User: What is the target, and where does the binder sit on it?

Advisor: The target is a methyltransferase domain-containing protein from Nocardioides. Its site is the edge of a beta sheet, with the neighbouring helices and loops. The binder pairs its third strand with that edge and lays its first helix alongside. All structures here, and all verdicts on binding, are computed rather than measured.

User: Here is the target sequence: LCHGVLEVVDDPAAALATIASVLRPGGVLSLLVAQRHAAVVARAMAGHFHQARAMLDDPEAGGRPGRRFTREELTGLLVAAGLEPTAVHAVRVFADLVPGSLLDLEPGATSALVELEQAVAERPEYLPLATQVHVLAKR

And here is the starting 90-residue minibinder: SSRRVERLFRFIALLPLLIEESESEEERREVLEEFRREIEEYAERNGLYVTFIEIPAKSGSVLVAILIFDENGRLIGINLMPFRRRRRRQ

The predicted pose of the binder on its target:
């Protein structure tokens, strides 16, 4: 899967402002972005401890173009653009942790994983583990 | 109404996970076309109009914008998601 949308634009605040200007009042934005907390965990699990440490407070650290957001940072950007967050969903809480070979060995494992992902999508205790954050926001 | 659009967007929140299961550019295309058809059928059942725009992005990614219009042609929803097959970490 690709990374989040905002990590591939030069100016996330400007992009969001443009989006808000073209939506009618009450219009809805759906946005998927990469989350920093899960990226820190992934770097640490790969043994890249210095990279993981650098990423704790720096959305652009970690040696890869683009940046990762926390929910709080994303919410701040959305509100600043005149977009009110109405829902937040965790995406890929477990999907990047499960070896693909396990999914290949068990019939129905992929469907069960998707169901598990859906079951935790709105539970706040799992959001920091999610590789991506899905947000719905209204103008 | 925005409720119909929110429901549609919640359905497509699974799309990134399904794209990760694709092994090739051709499989990715087939998955995207299947989702495009499902999204269009959902929109038709709910009286909405849908347009897809693919925008090349940095690093070979493709940004897909899904634009939702109401019966009067007003833009009531935007879904932004990048599409590029990513190798799984094992």
């Amino acid at each position: 899967l690709c990374h989040g949308v905002l990590e591939v634009v030069d100016d996330p605040a400007a992009a969001l402002a443009t989006i808000a200007s073209v939506l009618r009042p009450g219009g809805v934005l759906s946005l998927l972005v990469a989350q920093r907390h899960a990226a820190v965990v992934a770097r640490a699990m790969a043994g890249h401890f210095h990279q993981a440490r650098a990423m704790l407070d720096d959305p652009e650290a970690g040696g890869r173009p683009g940046r990762r957001f926390t929910r709080e940072e994303l919410t701040g950007l959305l509100v600043a653009a005149g977009l009110e967050p109405t829902a937040v969903h965790a995406v890929r809480v477990f999907a990047d942790l499960v070896p693909g070979s396990l999914l290949d060995l068990e019939p129905g494992a992929t469907s069960a994983l998707v169901e598990l992902e859906q079951a935790v999508a709105e539970r706040p205790e799992y959001l920091p583990l999610a590789t991506q954050v899905h947000v719905l926001a209204k103008r | 109404s925005s409720r119909r659009v929110e429901r549609l967007f919640r359905f497509i929140a699974l799309l990134p996970l399904l794209i990760e299961e694709s092994e090739s550019e051709e499989e990715r295309r087939e998955v995207l076309e299947e989702f495009r058809r499902e999204i269009e059928e959902y929109a038709e059942r709910n009286g909405l109009y849908v347009t897809f725009i693919e925008i090349p992005a940095k690093s070979g990614s493709v940004l897909v914008a899904i634009l939702i219009f109401d019966e009067n042609g007003r833009l009531i929803g935007i879904n932004l998601m990048p599409f590029r097959r990513r190798r799984r970490r094992q």

Binder L80, in the third strand, touches target V5 and L31 and makes a backbone hydrogen bond with S30, while binder R88 has no steady contact. Where is a design with L80->G and R88->N predicted to land relative to the start?

Advisor: Far below it, with no reliable bound arrangement. Glycine removes a hydrophobic side chain and tends to loosen strands, so it is the likelier cause, though the changes are not separated.

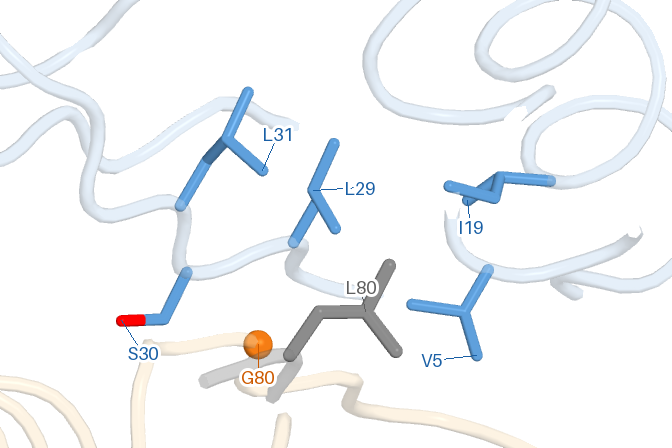
L80->G, with the old side chain gray, the new residue orange, and target residues including V5, S30 and L31 blue. Throughout, dashed lines are the polar contacts of just the one model drawn; the discussion ignores those that don't recur across predictions.

User: In the binder's first helix, E6 rests on target V28 and L136, and P16 on target L32. Evaluate the effect of E6->P and P16->V on predicted affinity.

Advisor: Predicted affinity decreases. P6 keeps only target V28, and V16 has no steady partner, although binder L17 and E21 now reach target R92. Lost packing may outweigh that gain, and proline may disturb the helix.

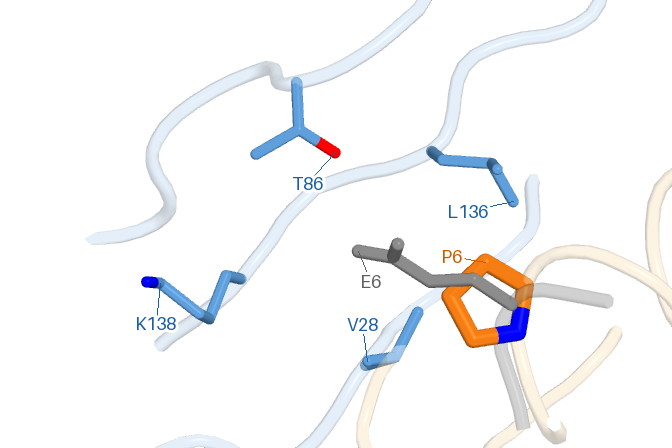
E6->P beside target V28, T86, L136 and K138.

User: E6->L replaces the same glutamate on target V28 and L136, and Q90->T alters the binder's free end. Is this design likely to gain or lose affinity?

Advisor: It is predicted to lose affinity. L6 keeps both contacts and T90 stays free, while binder L75 loses target L23. The local packing does not explain the drop; perhaps this position prefers a polar side chain.

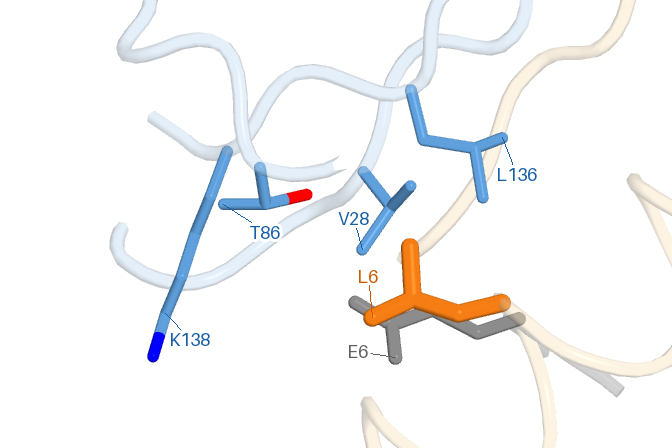
E6->L beside target V28, T86, L136 and K138.

User: Binder N79, in the third strand, touches and hydrogen bonds to target S30, and loop residue R86 has no steady contact. Should N79->Y with R86->Y be expected to bind worse than the best design so far?

Advisor: Yes, it is predicted to bind worse than the start. Y79 lies against target S30 and H134 without the hydrogen bond, and Y86 stays free. The binder shifts, bringing its V5 onto target V28. A small polar residue probably fits beside S30 better than a ring.

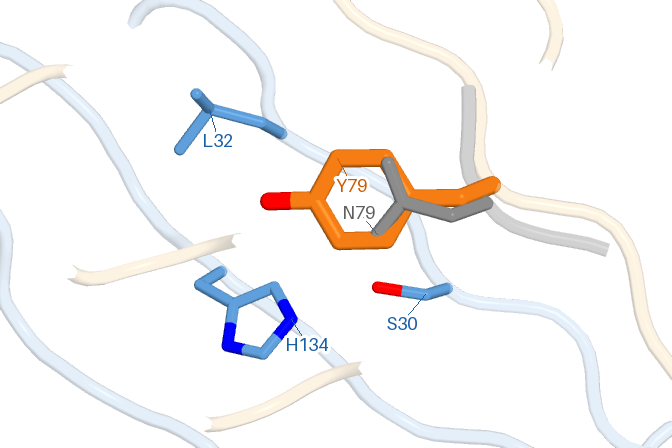
N79->Y beside target S30, L32 and H134.

User: Binder I78, in the third strand, nestles against target L23 and L29 and pairs its backbone with V28 and S30. Where does I78->R stand, combined with E6->Q at the contact with target V28 and L136?

Advisor: Far behind the start in the predictions, which cannot place it confidently. Arginine likely pushes a charge into a hydrophobic patch, although a contribution from Q6 cannot be excluded.

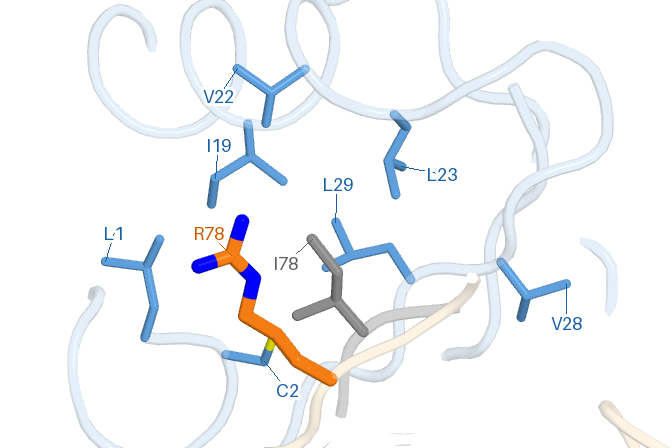
I78->R among target I19, V22, L23 and L29.

User: Binder L14, in the first helix, touches target Q118. Binder R74 and I76 both touch target R24, and I76 pairs its backbone with target V28. Classify the predicted effect of L14->F, R74->M and I76->P on binding.

Advisor: Predicted binding is greatly decreased, and no convincing complex emerges. Proline lacks the amide hydrogen used in strand pairing and fits strands poorly, making it the leading suspect.

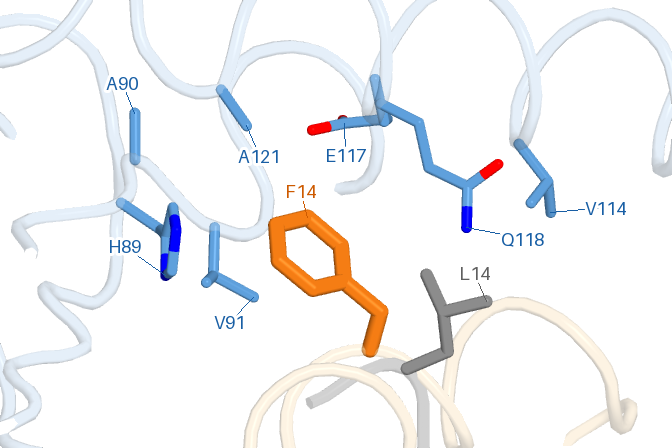
L14->F near target V91, V114, Q118 and A121.

User: Binder loop residues D70 and R84 only graze target R24 and L1, respectively, while I78 sits on target L23 and L29. Where does D70->P with I78->D and R84->Y land?

Advisor: It is predicted far below the start, without a dependable placement. Burying aspartate would be costly, so position 78 may reject either charge, though the loop changes could also matter.

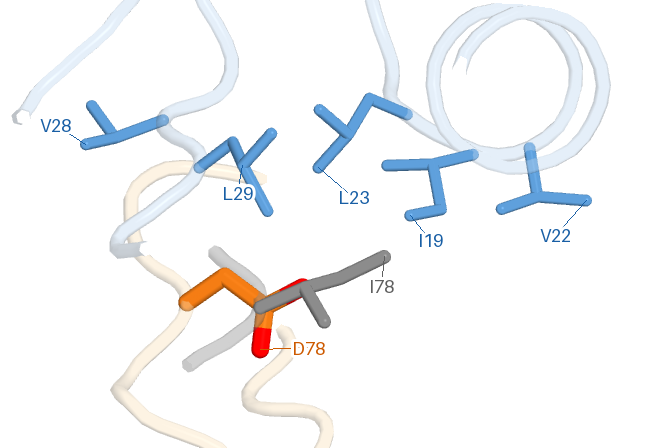
I78->D, overlaid on the earlier design's pose, near target V22, L23 and L29.

User: Binder L63, in the second strand, shares target V5 with L80, which also touches target L31. What do L63->Y and L80->R do to computed affinity?

Advisor: Computed affinity falls sharply, and the binder's position is uncertain. The two leucines probably form a close-fitting nonpolar surface that extra bulk, a charge or both would spoil.

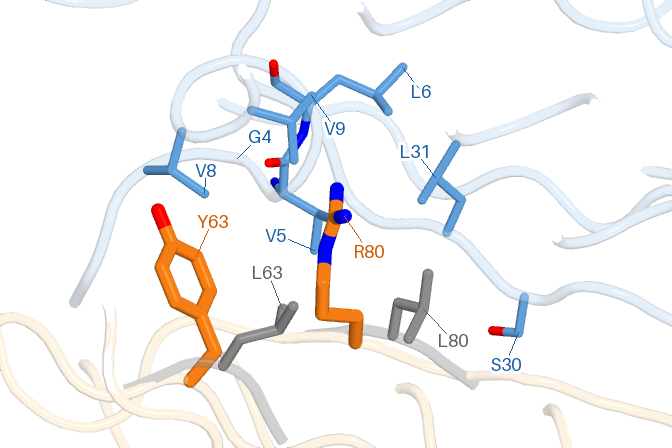
L80->R and L63->Y, overlaid on the earlier design's pose, near target V5, V8 and L31.

User: Binder R10, in the first helix, touches target H89 and forms a salt bridge with E122. Binder I78 and L80 cover target L23, L29, V5 and L31. Is R10->V with I78->W and L80->T likely to gain or lose affinity?

Advisor: A large loss is predicted, with no trustworthy structure to inspect. Each change has a plausible cost: valine cannot form the salt bridge, tryptophan may be too large, and threonine offers less nonpolar surface.

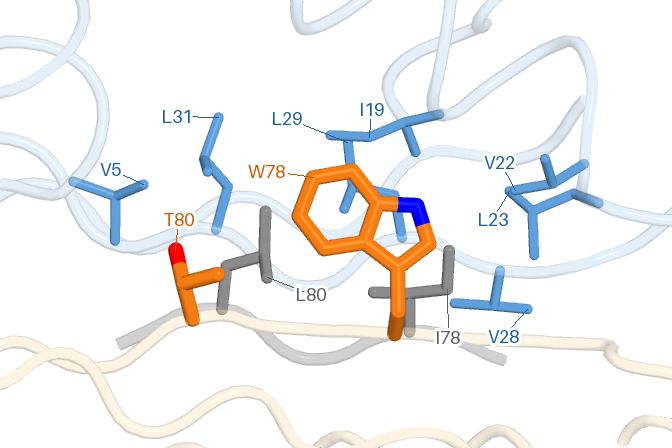
I78->W and L80->T, overlaid on the earlier design's pose, near target V5, L23, L29 and L31.

User: Binder L14 touches target Q118, and A65, in the second strand, has no steady contact. Should L14->M with A65->E be expected to bind worse than the start?

Advisor: No, it is predicted to bind better, and both changes carry forward. M14 lightly brushes target A90, V91, Q118 and A121, and E65 just reaches target L1 and C2. The binder shifts, so that L17 gains target R92 and E117, and L18 gains target V114. Flexible methionine may let the helix settle more closely, but either change could be responsible.

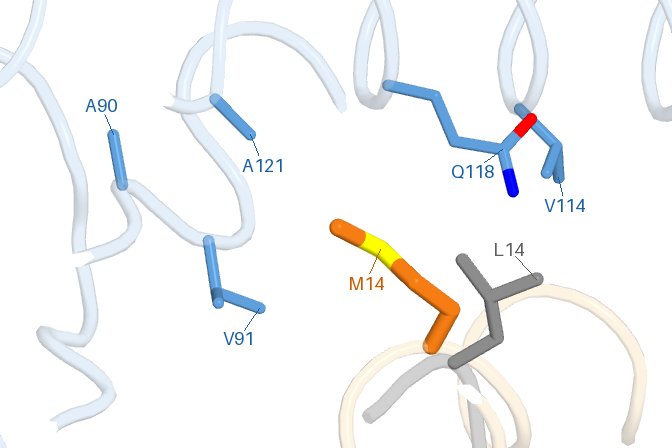
L14->M near target A90, V91, Q118 and A121.

User: In this new best design, R10 hydrogen bonds to target H89 and pairs with E122, A57 in the first strand has no steady contact, and R74 touches target R24. Where does R10->L with A57->P and R74->K land?

Advisor: Far below the best design so far, by prediction. L10 still touches target H89 but loses both polar interactions, K74 only grazes target R24, and P57 stays free. Losing arginine's charge pairing is a likely cost, and proline may also strain its strand.

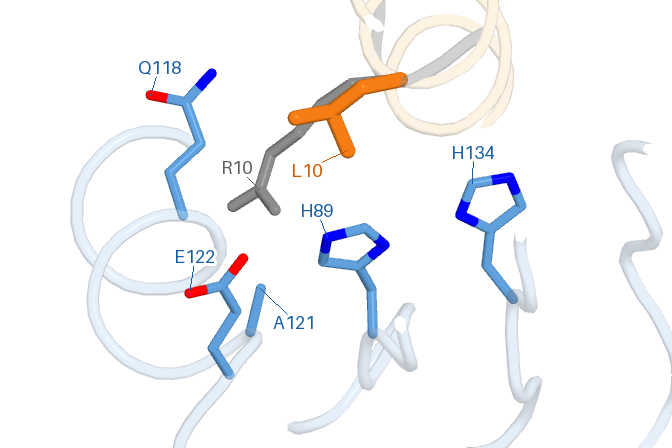
R10->L near target H89, E122 and H134.

User: Binder F9, in the first helix, lies on target V28, S30 and L136, and L63 on target G4 and V5. Evaluate the effect of F9->Y and L63->F on modelled affinity.

Advisor: Modelled affinity decreases greatly, and no bound position is well supported. Tyrosine's hydroxyl may lack room or a partner against the sheet, and F63 may crowd the target loop.

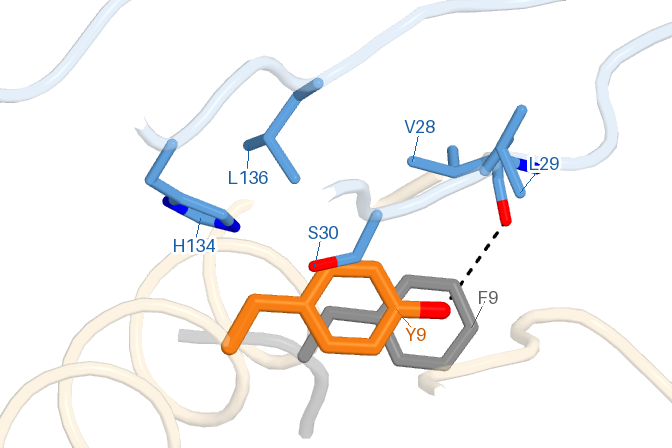
F9->Y near target V28, S30 and L136.

User: Take F9->Y at that same sheet contact, with M14->I, where methionine brushes target V91 and Q118, and L63->M, beside target G4 and V5. Is a gain or a loss expected?

Advisor: A large loss of affinity is expected, again without a reliable complex. The recurrence casts suspicion on tyrosine, though it is not isolated, and beta-branched isoleucine may suit the helix less well than methionine.

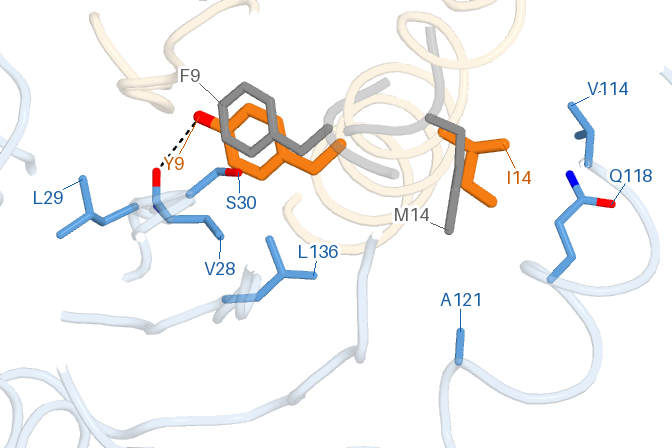
F9->Y and M14->I near target V28, S30, Q118 and L136.

User: Binder L80 now touches target L31 and pairs its backbone with S30 and L32, while P82, further along the strand, touches target V5. Is L80->V with P82->H predicted to bind worse than the best design so far?

Advisor: Yes, the prediction is far worse. V80 keeps the backbone bonds but loses target L31, while H82 keeps target V5 and hydrogen bonds to E7. Binder P16 gains target L32, and binder L18 loses target V114. Strand pairing alone appears insufficient: leucine's reach probably matters, though histidine may share the blame.

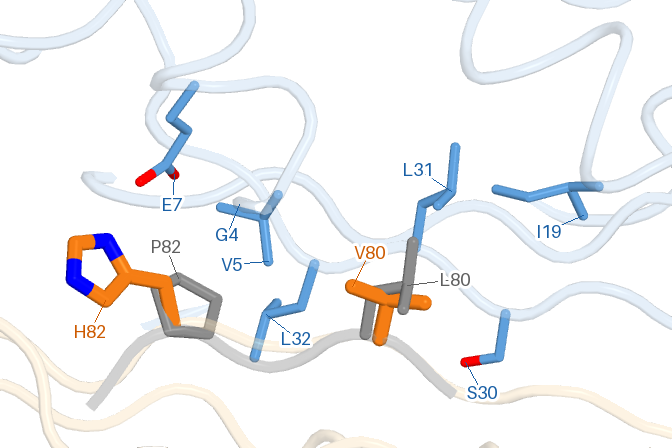
L80->V and P82->H near target V5, E7, L31 and L32.

User: Binder F9 rests on the target's sheet, R10 engages target H89 and E122, and I55, in the first strand, touches target H3. Where does F9->Y with R10->H and I55->L stand?

Advisor: It is predicted far behind the best design so far, and its contacts cannot be read with confidence. Besides the suspect tyrosine, histidine is shorter than arginine and mostly neutral, so it probably cannot sustain the salt bridge.

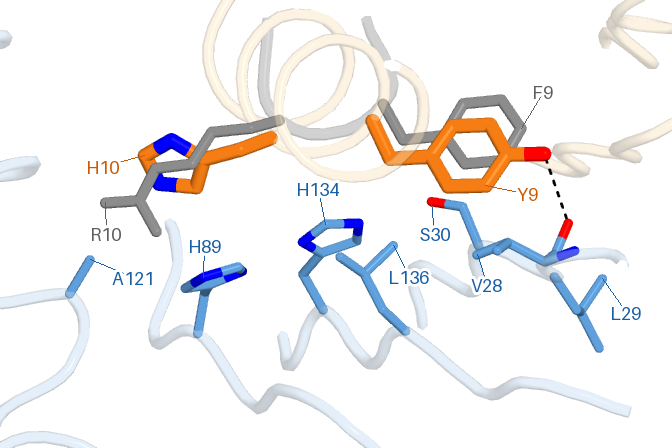
F9->Y and R10->H near target V28, S30, H89 and L136.

User: Binder L18, in the first helix, touches target V114, and E30, in the second helix, has no steady contact. Classify the predicted effect of L18->Q and E30->R on binding.

Advisor: Predicted binding is increased, and both changes are kept. Q18 still touches target V114, and R30 stays off the target. Elsewhere, binder S2 hydrogen bonds to the backbone of target G26, binder E6 bonds to target T86, and M14 settles on target V91. The helix may be slightly better seated, but contacts at the changed positions do not explain the gain.

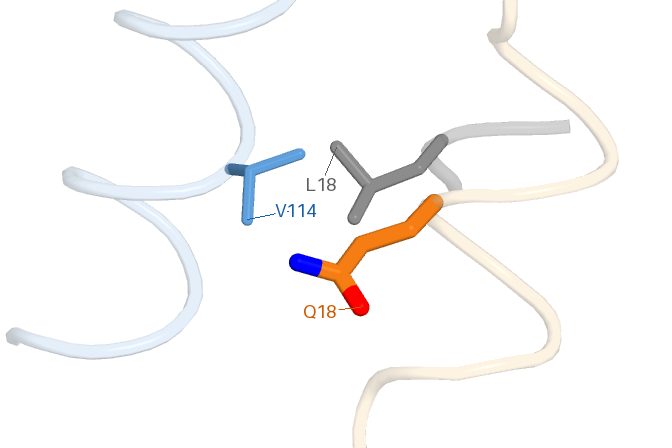
L18->Q beside target V114.

User: Binder P16 touches target L32. In the loop before the third strand, D70 forms a salt bridge with target R24, and L75 touches target V22 and bonds to the backbone of R24. Where does P16->F with D70->Y and L75->F land?

Advisor: Far below the best design so far in the predictions, with no credible docked arrangement. Tyrosine removes the charge that pairs with target R24, and the added rings may crowd places suited to smaller residues.

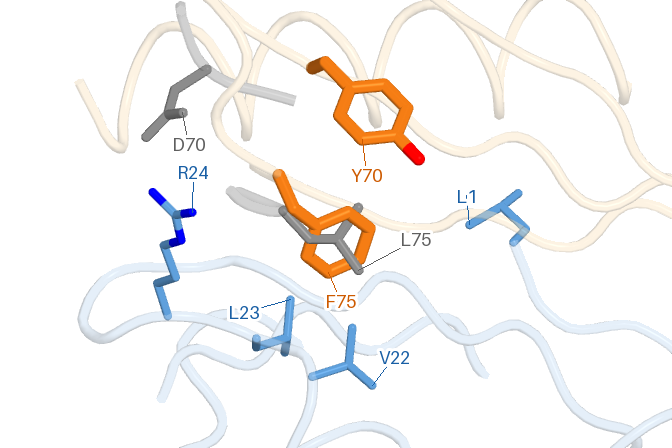
L75->F and D70->Y near target V22, L23 and R24.

User: Binder A57 in the first strand, S59 in the following loop and F69 in the second strand all lack steady target contacts. What do A57->Q, S59->D and F69->Y do to predicted affinity?

Advisor: Predicted affinity increases, so all three are kept. Q57 lightly touches target H3, G4, V5 and V8, while D59 and Y69 make no steady contact. Binder E65 now rests against target C2 and hydrogen bonds to its backbone. A closer fit to the target's opening loop may be the reason, though no single change can take the credit.

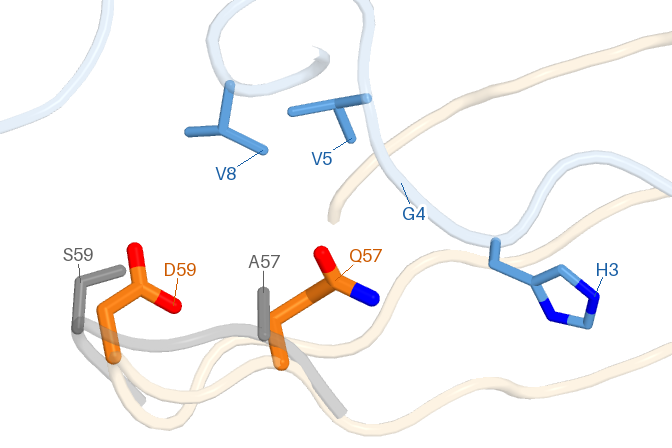
A57->Q and S59->D near target H3, G4, V5 and V8.

User: Which design is best overall?

Advisor: The one carrying L14->M, L18->Q, E30->R, A57->Q, S59->D, A65->E and F69->Y, which is predicted to bind far better than the start.

Its sequence is: SSRRVERLFRFIAMLPLQIEESESEEERRRVLEEFRREIEEYAERNGLYVTFIEIPQKDGSVLVEILIYDENGRLIGINLMPFRRRRRRQ

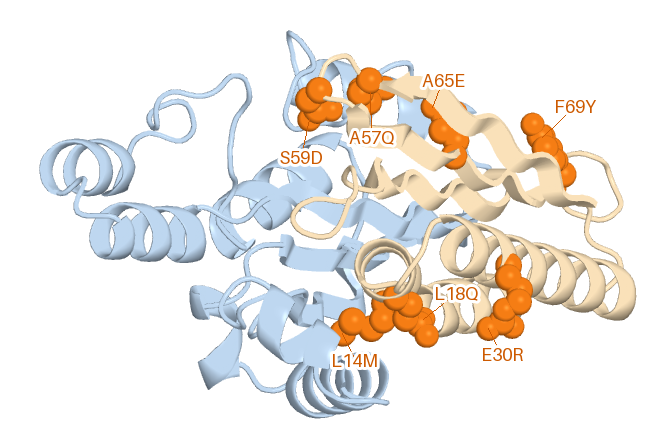
The final complex, with the target pale blue, the binder pale orange, and side chains that differ from the start as orange spheres.

User: What does this target want from a binder?

Advisor: The predictions favor an intact edge strand, with binder I76, I78 and L80 pairing with the backbone of target V28, S30 and L32. They favor aliphatic side chains there, I78 against target L23 and L29 and L80 against target L31, with small, polar N79 bonding to target S30.

On the binder's helix, they favor F9 against the sheet, R10 paired with target E122, polar E6 near target T86, and nonpolar M14 and L17 around target V91 and V114. At the rim, the best model uses acidic residues: binder E20 and E21 at target R92, D70 at target R24, and E65 at the backbone of target L1 and C2.

Because the changes come in groups, each preference is an inference. With that caution, the predictions argue against proline or glycine in the paired stretch, charges at binder positions 78 and 80, shortening L80, tyrosine at 9, losing R10's charge, and aromatic bulk at 63, 75, 78 or 79.